The surface this nanobody covers is largely helical, a patch of aromatic, aliphatic and polar side chains bordered by strand residues and a stretch of loop. It belongs to a DUF835 domain-containing protein from an unclassified Thermococcus, and the sequence used here may be a single domain of that protein.

Target sequence: MKIFTLGGASGIFLCDHLEKWELFLTLLNSRKGFVISREPLSFVKRRLGSKEVPVLWLTKVEGENSVHPSRLPYLLQTLVDFMRGEDAPKVVLLDGFEYLVLENGFKPVFKFLTSLKDYALLNNTIVLLPLSKKAFDEREYAMLSKEFPRARSRE

Starting nanobody: QVQLVESGGGLVQAGGSLRLSCAASGRTSDISAMGWFRQAPGKERDIVAAITRKIDFEYYADSVKGRFTISRDNAKNTVYLQMNSLKPEDTAVYYCNALLYNRRSASPSFSWGQGTQVTVSS

Predicted structure:
């Protein structure tokens, strides 16, 4: 059994795309979950198995369970509504960060993340933020690393 | 269900002002945020401004910052868009939109108004 060292923590935590599902599912054992996904719902359901976890598909296709990447205020409010729901520890998988940056630019998305971090801290929530270091220039990644710690798993 | 009714559109000369209103009715307690979107002929519907209801967050597209102001009256379930220093490029159909949140399913949905035309002549 892997032991996760983020116990009691809250905020936004960077992780590798290869680790995102392992980290999320580990935290989901003790937390209520929410997924923002770049992948189709069928793929996400396969990862979740029988677990009942809300999922929003980050896509330009309008639909009931989707959110357009340009609608940062709606994404923020949805996640805050989730965090303020049931009085329980929470975990959010916020996938699609590079897509959000492509659509909105780095600065608006960074501001969105700092706002989201404040609400995560207030509401006992871990937000996992998968990213590839190569998708960002050195200055952008330095800003991300300074503001957000990395999530780690231990065996 | 939520219904949205826009008003305040019209024809105005460049440099002028308009104030749009969007009144919500129905199950308005589900509303988490409201915003204004616009669509010019042959273009996609783009966000103009949005205001959250349950947190303190306002958003403006770069093209309207400093000229447009979104505000709300929660008692009347109404959102406003004050549009100053209007330009011909602001000509579009303006749509009100509401973000609805279902606490039981933790699922967002949206409701759209029918739109109001804004035309800015040079």
């Amino acid at each position: 059994m892997k032991i996760f060292t983020l116990g009691g923590a809250s905020g936004i935590f960077l992780c590798d795309h290869l680790e995102k599902w392992e980290l999320f599912l580990t935290l989901l054992n003790s937390r209520k979950g929410f997924v923002i996904s770049r992948e189709p719902l069928s793929f996400v359901k396969r990862r979740l198995g029988s677990k009942e976890v809300p999922v929003l598909w980050l896509t330009k296709v309008e639909g009931e369970n989707s959110v357009h990447p340009s609608r940062l205020p709606y994404l923020l409010q949805t996640l805050v509504d989730f965090m303020r729901g049931e009085d329980a520890p929470k975990v959010v998988l916020l996938d699609g960060f590079e897509y959000l940056v492509l659509e909105n630019g780095f600065k608006p998305v960074f501001k969105f993340l700092t706002s989201l971090k404040d609400y995560a801290l207030l509401n006992n929530t871990i937000v996992l933020l998968p990213l590839s270091k190569k998708a960002f220039d050195e200055r952008e990644y330095a800003m991300l690393s300074k503001e957000f710690p990395r999530a780690r798993s231990r065996e | 269900q939520v219904q949205l009714v826009e008003s305040g559109g019209g024809l105005v000369q460049a440099g002028g002002s308009l104030r749009l209103s969007c009144a919500a009715s129905g199950r308005t307690s589900d509303i988490s945020a409201m915003g204004w979107f616009r669509q010019a002929p042959g273009k996609e519907r783009d966000i103009v401004a949005a205001i959250t209801r349950k947190i303190d967050f306002e958003y403006y597209a770069d093209s309207v910052k400093g000229r447009f102001t979104i505000s709300r009256d929660n008692a009347k379930n109404t959102v406003y868009l004050q549009m100053n220093s209007l330009k011909p490029e602001d000509t579009a159909v303006y749509y009100c939109n509401a973000l609805l949140y279902n606490r039981r399913s933790a699922s967002p949905s949206f409701s759209w108004g029918q739109g109001t035309q804004v035309t800015v002549s040079s």

All the structures and binding outcomes that follow are computational estimates, and none has been measured.

In the starting model, all three of the binder's complementarity-determining regions (CDRs) meet the target helix that carries P73, Y74, Q77 and D81, and CDR3 also extends toward target F34, P54 and L56. Each trial mutates the running best, initially this starting design, and is judged against it.

Problem: Binder Y101, in CDR3, rests against T78 and D81 on the target helix. What does Y101->W do?

Solution: It is predicted to boost binding, and the variant becomes the running best. W101 keeps target T78 and D81 and also reaches F34 and F82, while binder A106 loses its contact with target P54. The larger indole ring probably spans a gap to these phenylalanines, burying more nonpolar surface.

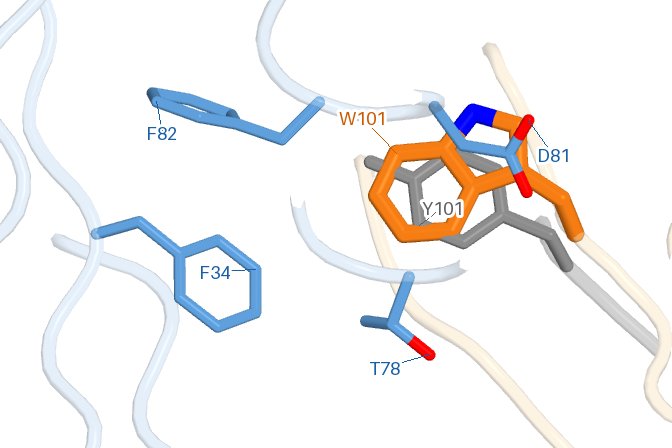
Y101->W, with the old side chain in gray, the new one in orange, and target F34, T78, D81 and F82 in blue. These views use one predicted model apiece and draw its polar contacts as dashes; the text counts only contacts that most of the models share.

Problem: Also in CDR3, binder L99 lies against target Y74 and Q77. How does its isomer fare in L99->I?

Solution: Predicted affinity falls sharply, so leucine stays. The variant cannot be placed reliably on the target, which leaves no new contacts to inspect. Isoleucine branches closer to the backbone than leucine, so a plausible reading is that this site selects for shape as well as hydrophobicity.

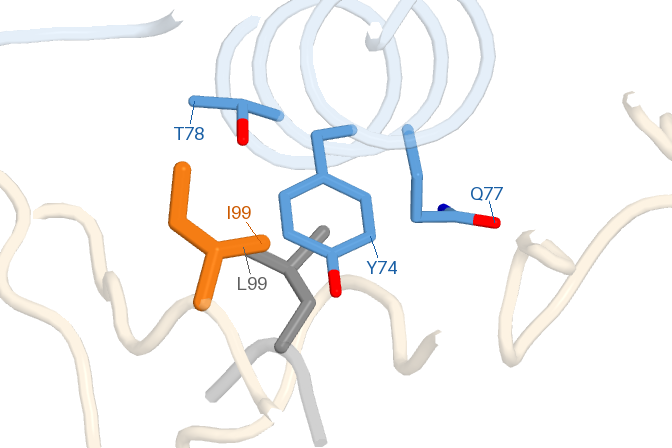
L99->I beside target Y74, Q77 and T78.

Problem: Binder G35, in CDR1, makes a backbone hydrogen bond to target Y74. What happens when G35->N gives it a side chain?

Solution: The variant ranks far worse and is set aside. Its model settles on no dependable binding position. With the target tyrosine so near the binder's backbone, there may simply be no room for asparagine, whatever hydrogen bonds its amide could offer.

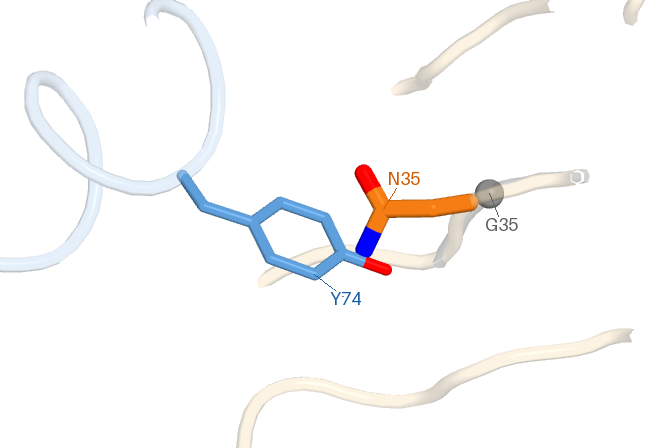
G35->N near target Y74, with the variant overlaid on the earlier design's pose.

Problem: Next door in CDR1, binder M34 only grazes target Y74. Does M34->A change the prediction?

Solution: Predicted affinity is about the same, and the running best keeps methionine. Alanine is just as marginal a partner for target Y74, and binder I47 picks up contacts with target S70 and R71 to no evident benefit. This position usually points into a nanobody's core, which may explain why the interface takes little notice.

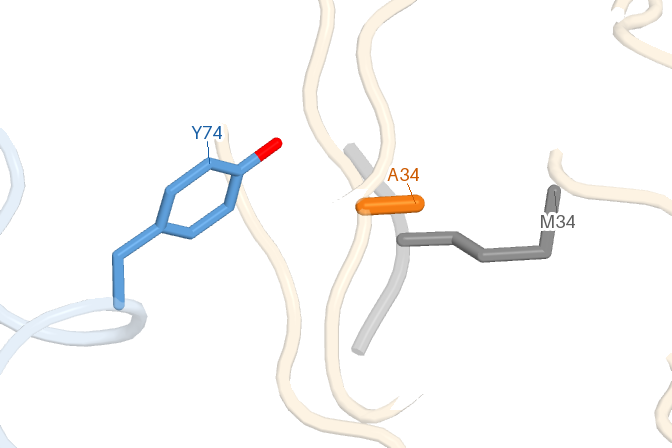
M34->A shown with target Y74.

Problem: Binder T52, in CDR2, sits against target Q77. What follows from T52->L, which exchanges a small polar side chain for a longer nonpolar one?

Solution: The modelled interaction gets much stronger, and L52 joins W101 in the running best. Leucine touches target P73 as well as Q77. Its neighbours adjust: binder A50 and F57 lose contact with target P73, and binder K54 gives up its salt bridge to target D81 while settling against Q77. Hydrophobic cover for the proline ring likely outweighs those losses, though the rearrangement makes the cause hard to isolate.

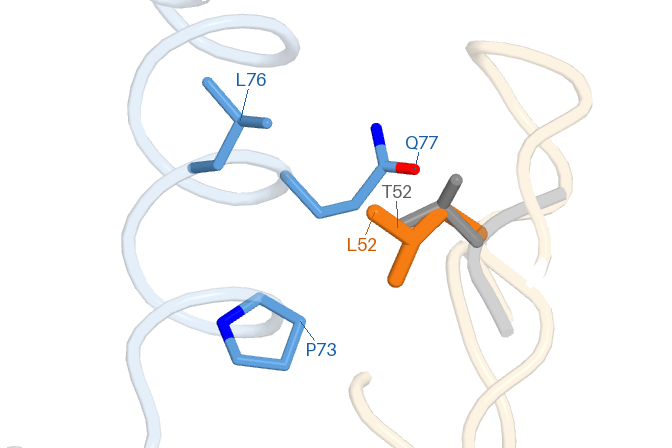
T52->L alongside target P73, L76 and Q77.

Problem: In the current model, binder W101 contacts target F34, D81 and F82. With L52 in place, what comes of the reversal W101->Y?

Solution: The design ranks worse, so tryptophan is retained. Tyrosine still meets target D81 and F82 but misses F34. Elsewhere, binder E44 gains a hydrogen bond to target H68 and binder P108 meets target F34, without making up the difference. Both directions of this swap suggest that the indole's longer reach matters.

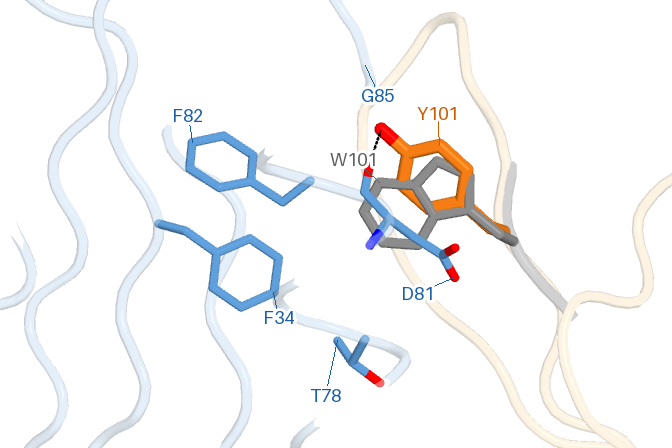
W101->Y among target F34, T78, D81, F82 and G85.

Problem: Binder Y59, in CDR2, leans on target P73. How does the interface respond to Y59->D?

Solution: The mutation is predicted to diminish binding greatly and is not kept. No trustworthy arrangement of the complex emerges. Aromatic rings pair well with proline, and a short, charged aspartate presumably removes that pairing while bringing a water-loving group near a nonpolar surface.

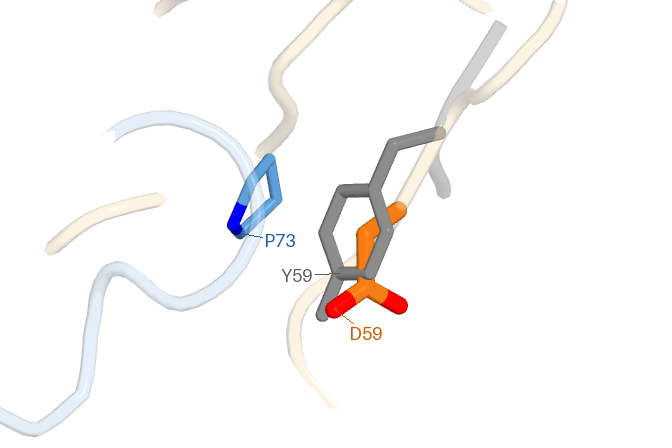
Y59->D next to target P73.

Problem: Binder L52 lies across target P73 and Q77. What is the effect of placing a carboxylate at this CDR2 position with L52->E?

Solution: The modelled interaction gets far weaker, and leucine remains. The variant's placement is too uncertain to assign contacts. Glutamate could in principle hydrogen bond to glutamine, but partly burying its charge beside proline probably costs more. Taken together, threonine, leucine and glutamate suggest that added length helps here when it is nonpolar.

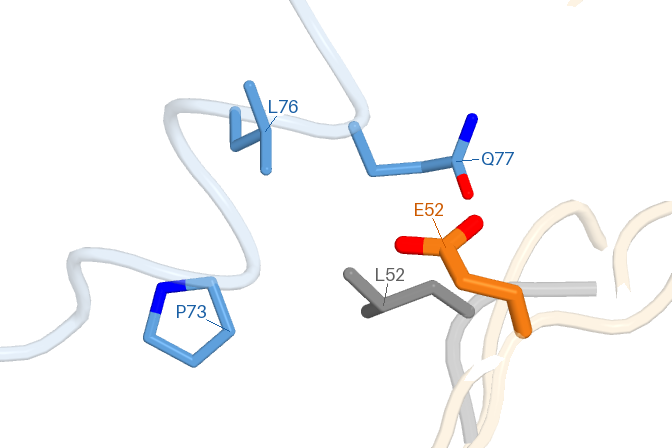
L52->E with target P73, L76 and Q77, the variant superimposed on the earlier design's pose.

Problem: Binder R53, in CDR2, makes only glancing contact with target Q77. Where does R53->K leave the design?

Solution: It ranks about level with the running best, which keeps arginine. Lysine likewise just brushes target Q77. The positive charge is preserved and neither side chain is much engaged, so there is probably little to gain or lose.

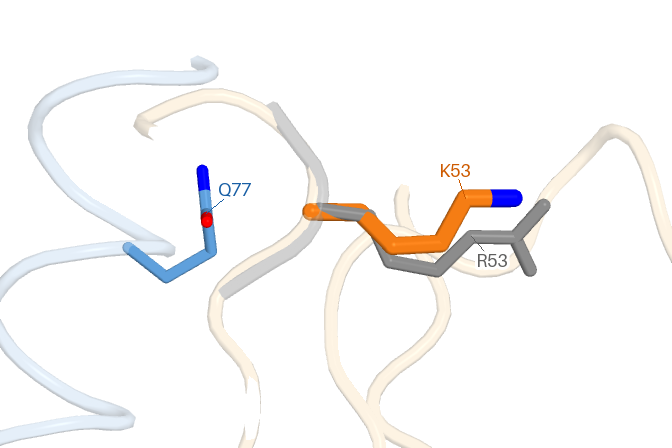
R53->K near target Q77.

Problem: Binder L99 still touches target Y74 and Q77, but the design now carries L52. What does L99->I do in this setting?

Solution: Once again predicted affinity falls steeply, and the mutation is dropped. This time the contacts can be read: isoleucine holds on to target Y74 but loses Q77. That supports the inference that leucine's shape lets it bridge the two.

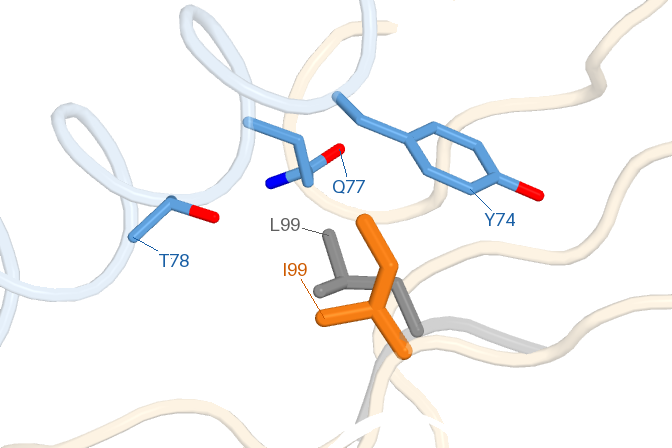
L99->I in the L52 background, with target Y74, Q77 and T78.

Problem: Proline is another nonpolar option for binder L99, between target Y74 and Q77. How does L99->P compare?

Solution: It ranks far worse, leaving the running best as it is. The prediction offers no reliable bound geometry. Proline has less reach than leucine, lacks a backbone NH and restricts the chain, so it may both forfeit contact and distort the base of CDR3.

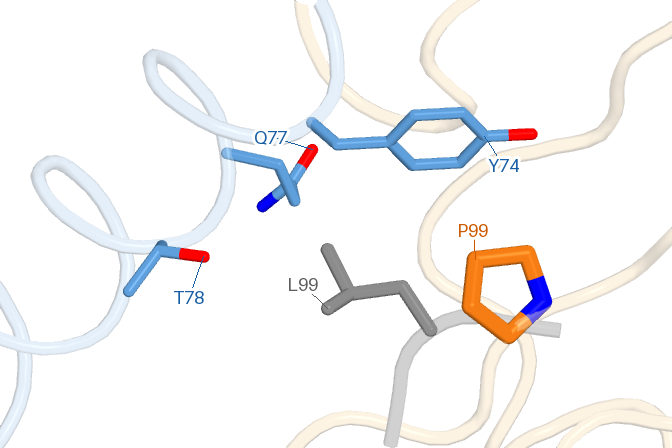
L99->P facing target Y74, Q77 and T78.

Problem: Binder S32, in CDR1, touches target Q77 and hydrogen bonds to D81. What results when S32->K puts a positive charge near that aspartate?

Solution: A large drop in binding is predicted, so serine stays. The model cannot position this variant with any certainty. Although a salt bridge is chemically possible, a gap that serine already spans is probably too tight for lysine.

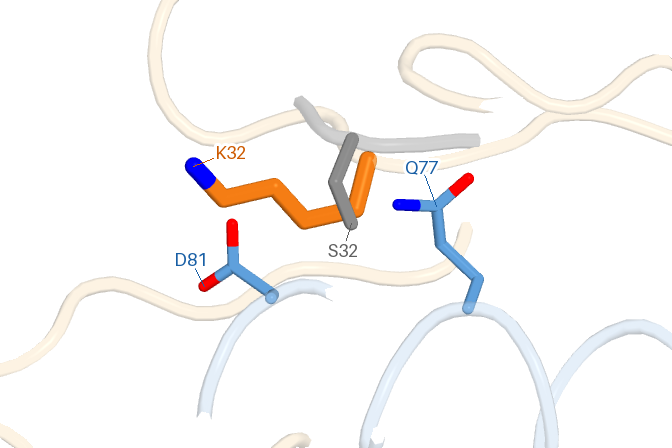
S32->K beside target Q77 and D81.

Problem: Binder F110, in CDR3, rests on target Y74. What does adding a hydroxyl through F110->Y do?

Solution: Predicted affinity rises, and Y110 is carried forward with L52 and W101. The ring keeps its contact with target Y74, and the residue now hydrogen bonds to the backbone of target S66 in the adjoining loop. The gain likely comes from adding a polar anchor without sacrificing the aromatic contact.

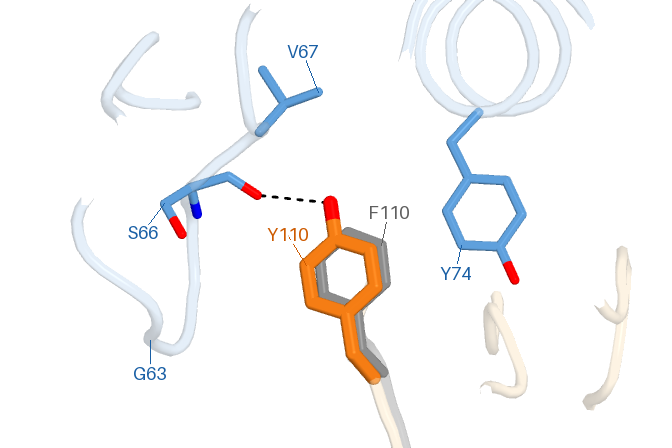
F110->Y with target G63, S66, V67 and Y74.

Problem: Binder A33, in CDR1, also sits against target Y74. What does a hydroxyl do here, in A33->S?

Solution: The modelled interaction becomes much weaker, and alanine is kept. No convincing docked structure is obtained, so contacts cannot explain the loss. One possibility is that the methyl group occupies a snug nonpolar space where a hydroxyl would be buried without a partner.

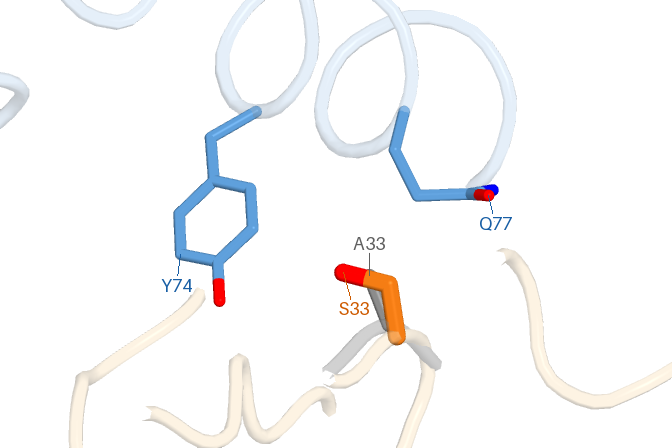
A33->S near target Y74 and Q77, with the variant placed on the earlier design's pose.

Problem: Binder I55, in CDR2, nestles against target L76, V80 and Y119. How does moving its branch point with I55->L play out?

Solution: Predicted binding is essentially unchanged, and the running best retains isoleucine. Leucine keeps the same partners and also touches target Q77. This hydrophobic patch appears to accept either shape, unlike the site around binder L99.

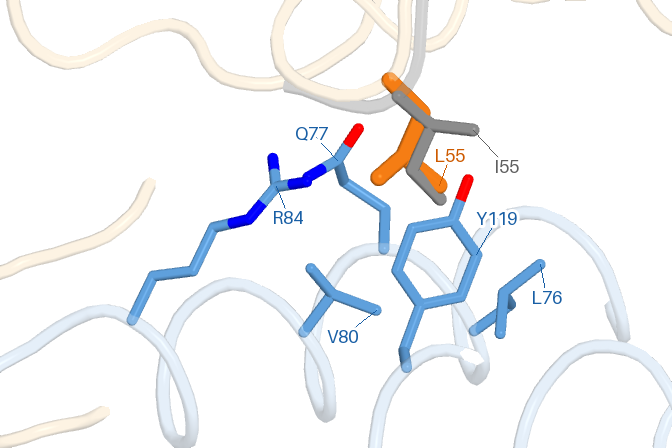
I55->L among target L76, Q77, V80, R84 and Y119.

The best design overall is T52->L/Y101->W/F110->Y. It ranks far better than the starting nanobody, and its interface is predicted with confidence.

Final nanobody: QVQLVESGGGLVQAGGSLRLSCAASGRTSDISAMGWFRQAPGKERDIVAAILRKIDFEYYADSVKGRFTISRDNAKNTVYLQMNSLKPEDTAVYYCNALLWNRRSASPSYSWGQGTQVTVSS

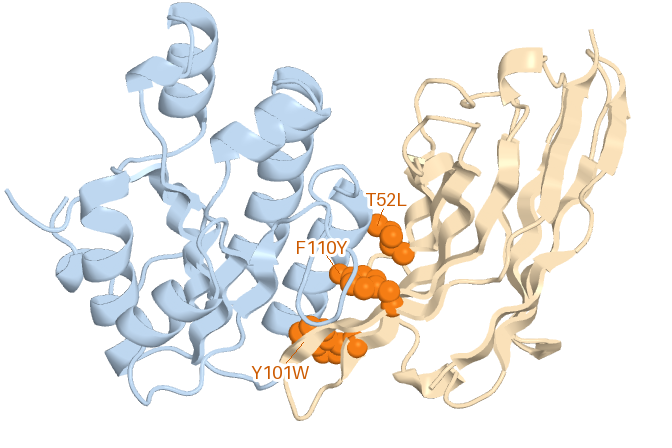
The whole final complex, with the target in pale blue, the binder in pale orange, and the side chains of T52->L/Y101->W/F110->Y as orange spheres.

What this target wants, according to the predictions, is first a close fit around its Y74 and Q77. The favored binder keeps small residues in CDR1: S32 to hydrogen bond with target D81, and A33 and G35 against target Y74. In CDR3 it keeps leucine at 99 to span target Y74 and Q77. Binder N97 also hydrogen bonds to target Y74, and the backbone of binder K54 to target Q77 and R84, although no trial tests either position.

Around that centre, the predictions favor larger nonpolar and aromatic side chains on the binder: leucine at 52 and tyrosine at 59 over target P73, tryptophan at 101 reaching target F34 and F82, and tyrosine at 110 linking target Y74 to the S66 backbone. Either isoleucine or leucine serves at binder position 55, and the swaps tried at 34 and 53 make little difference. They disfavor acidic residues at binder positions 52 and 59, bulkier polar or charged replacements at 32, 33 and 35, and isoleucine or proline at 99.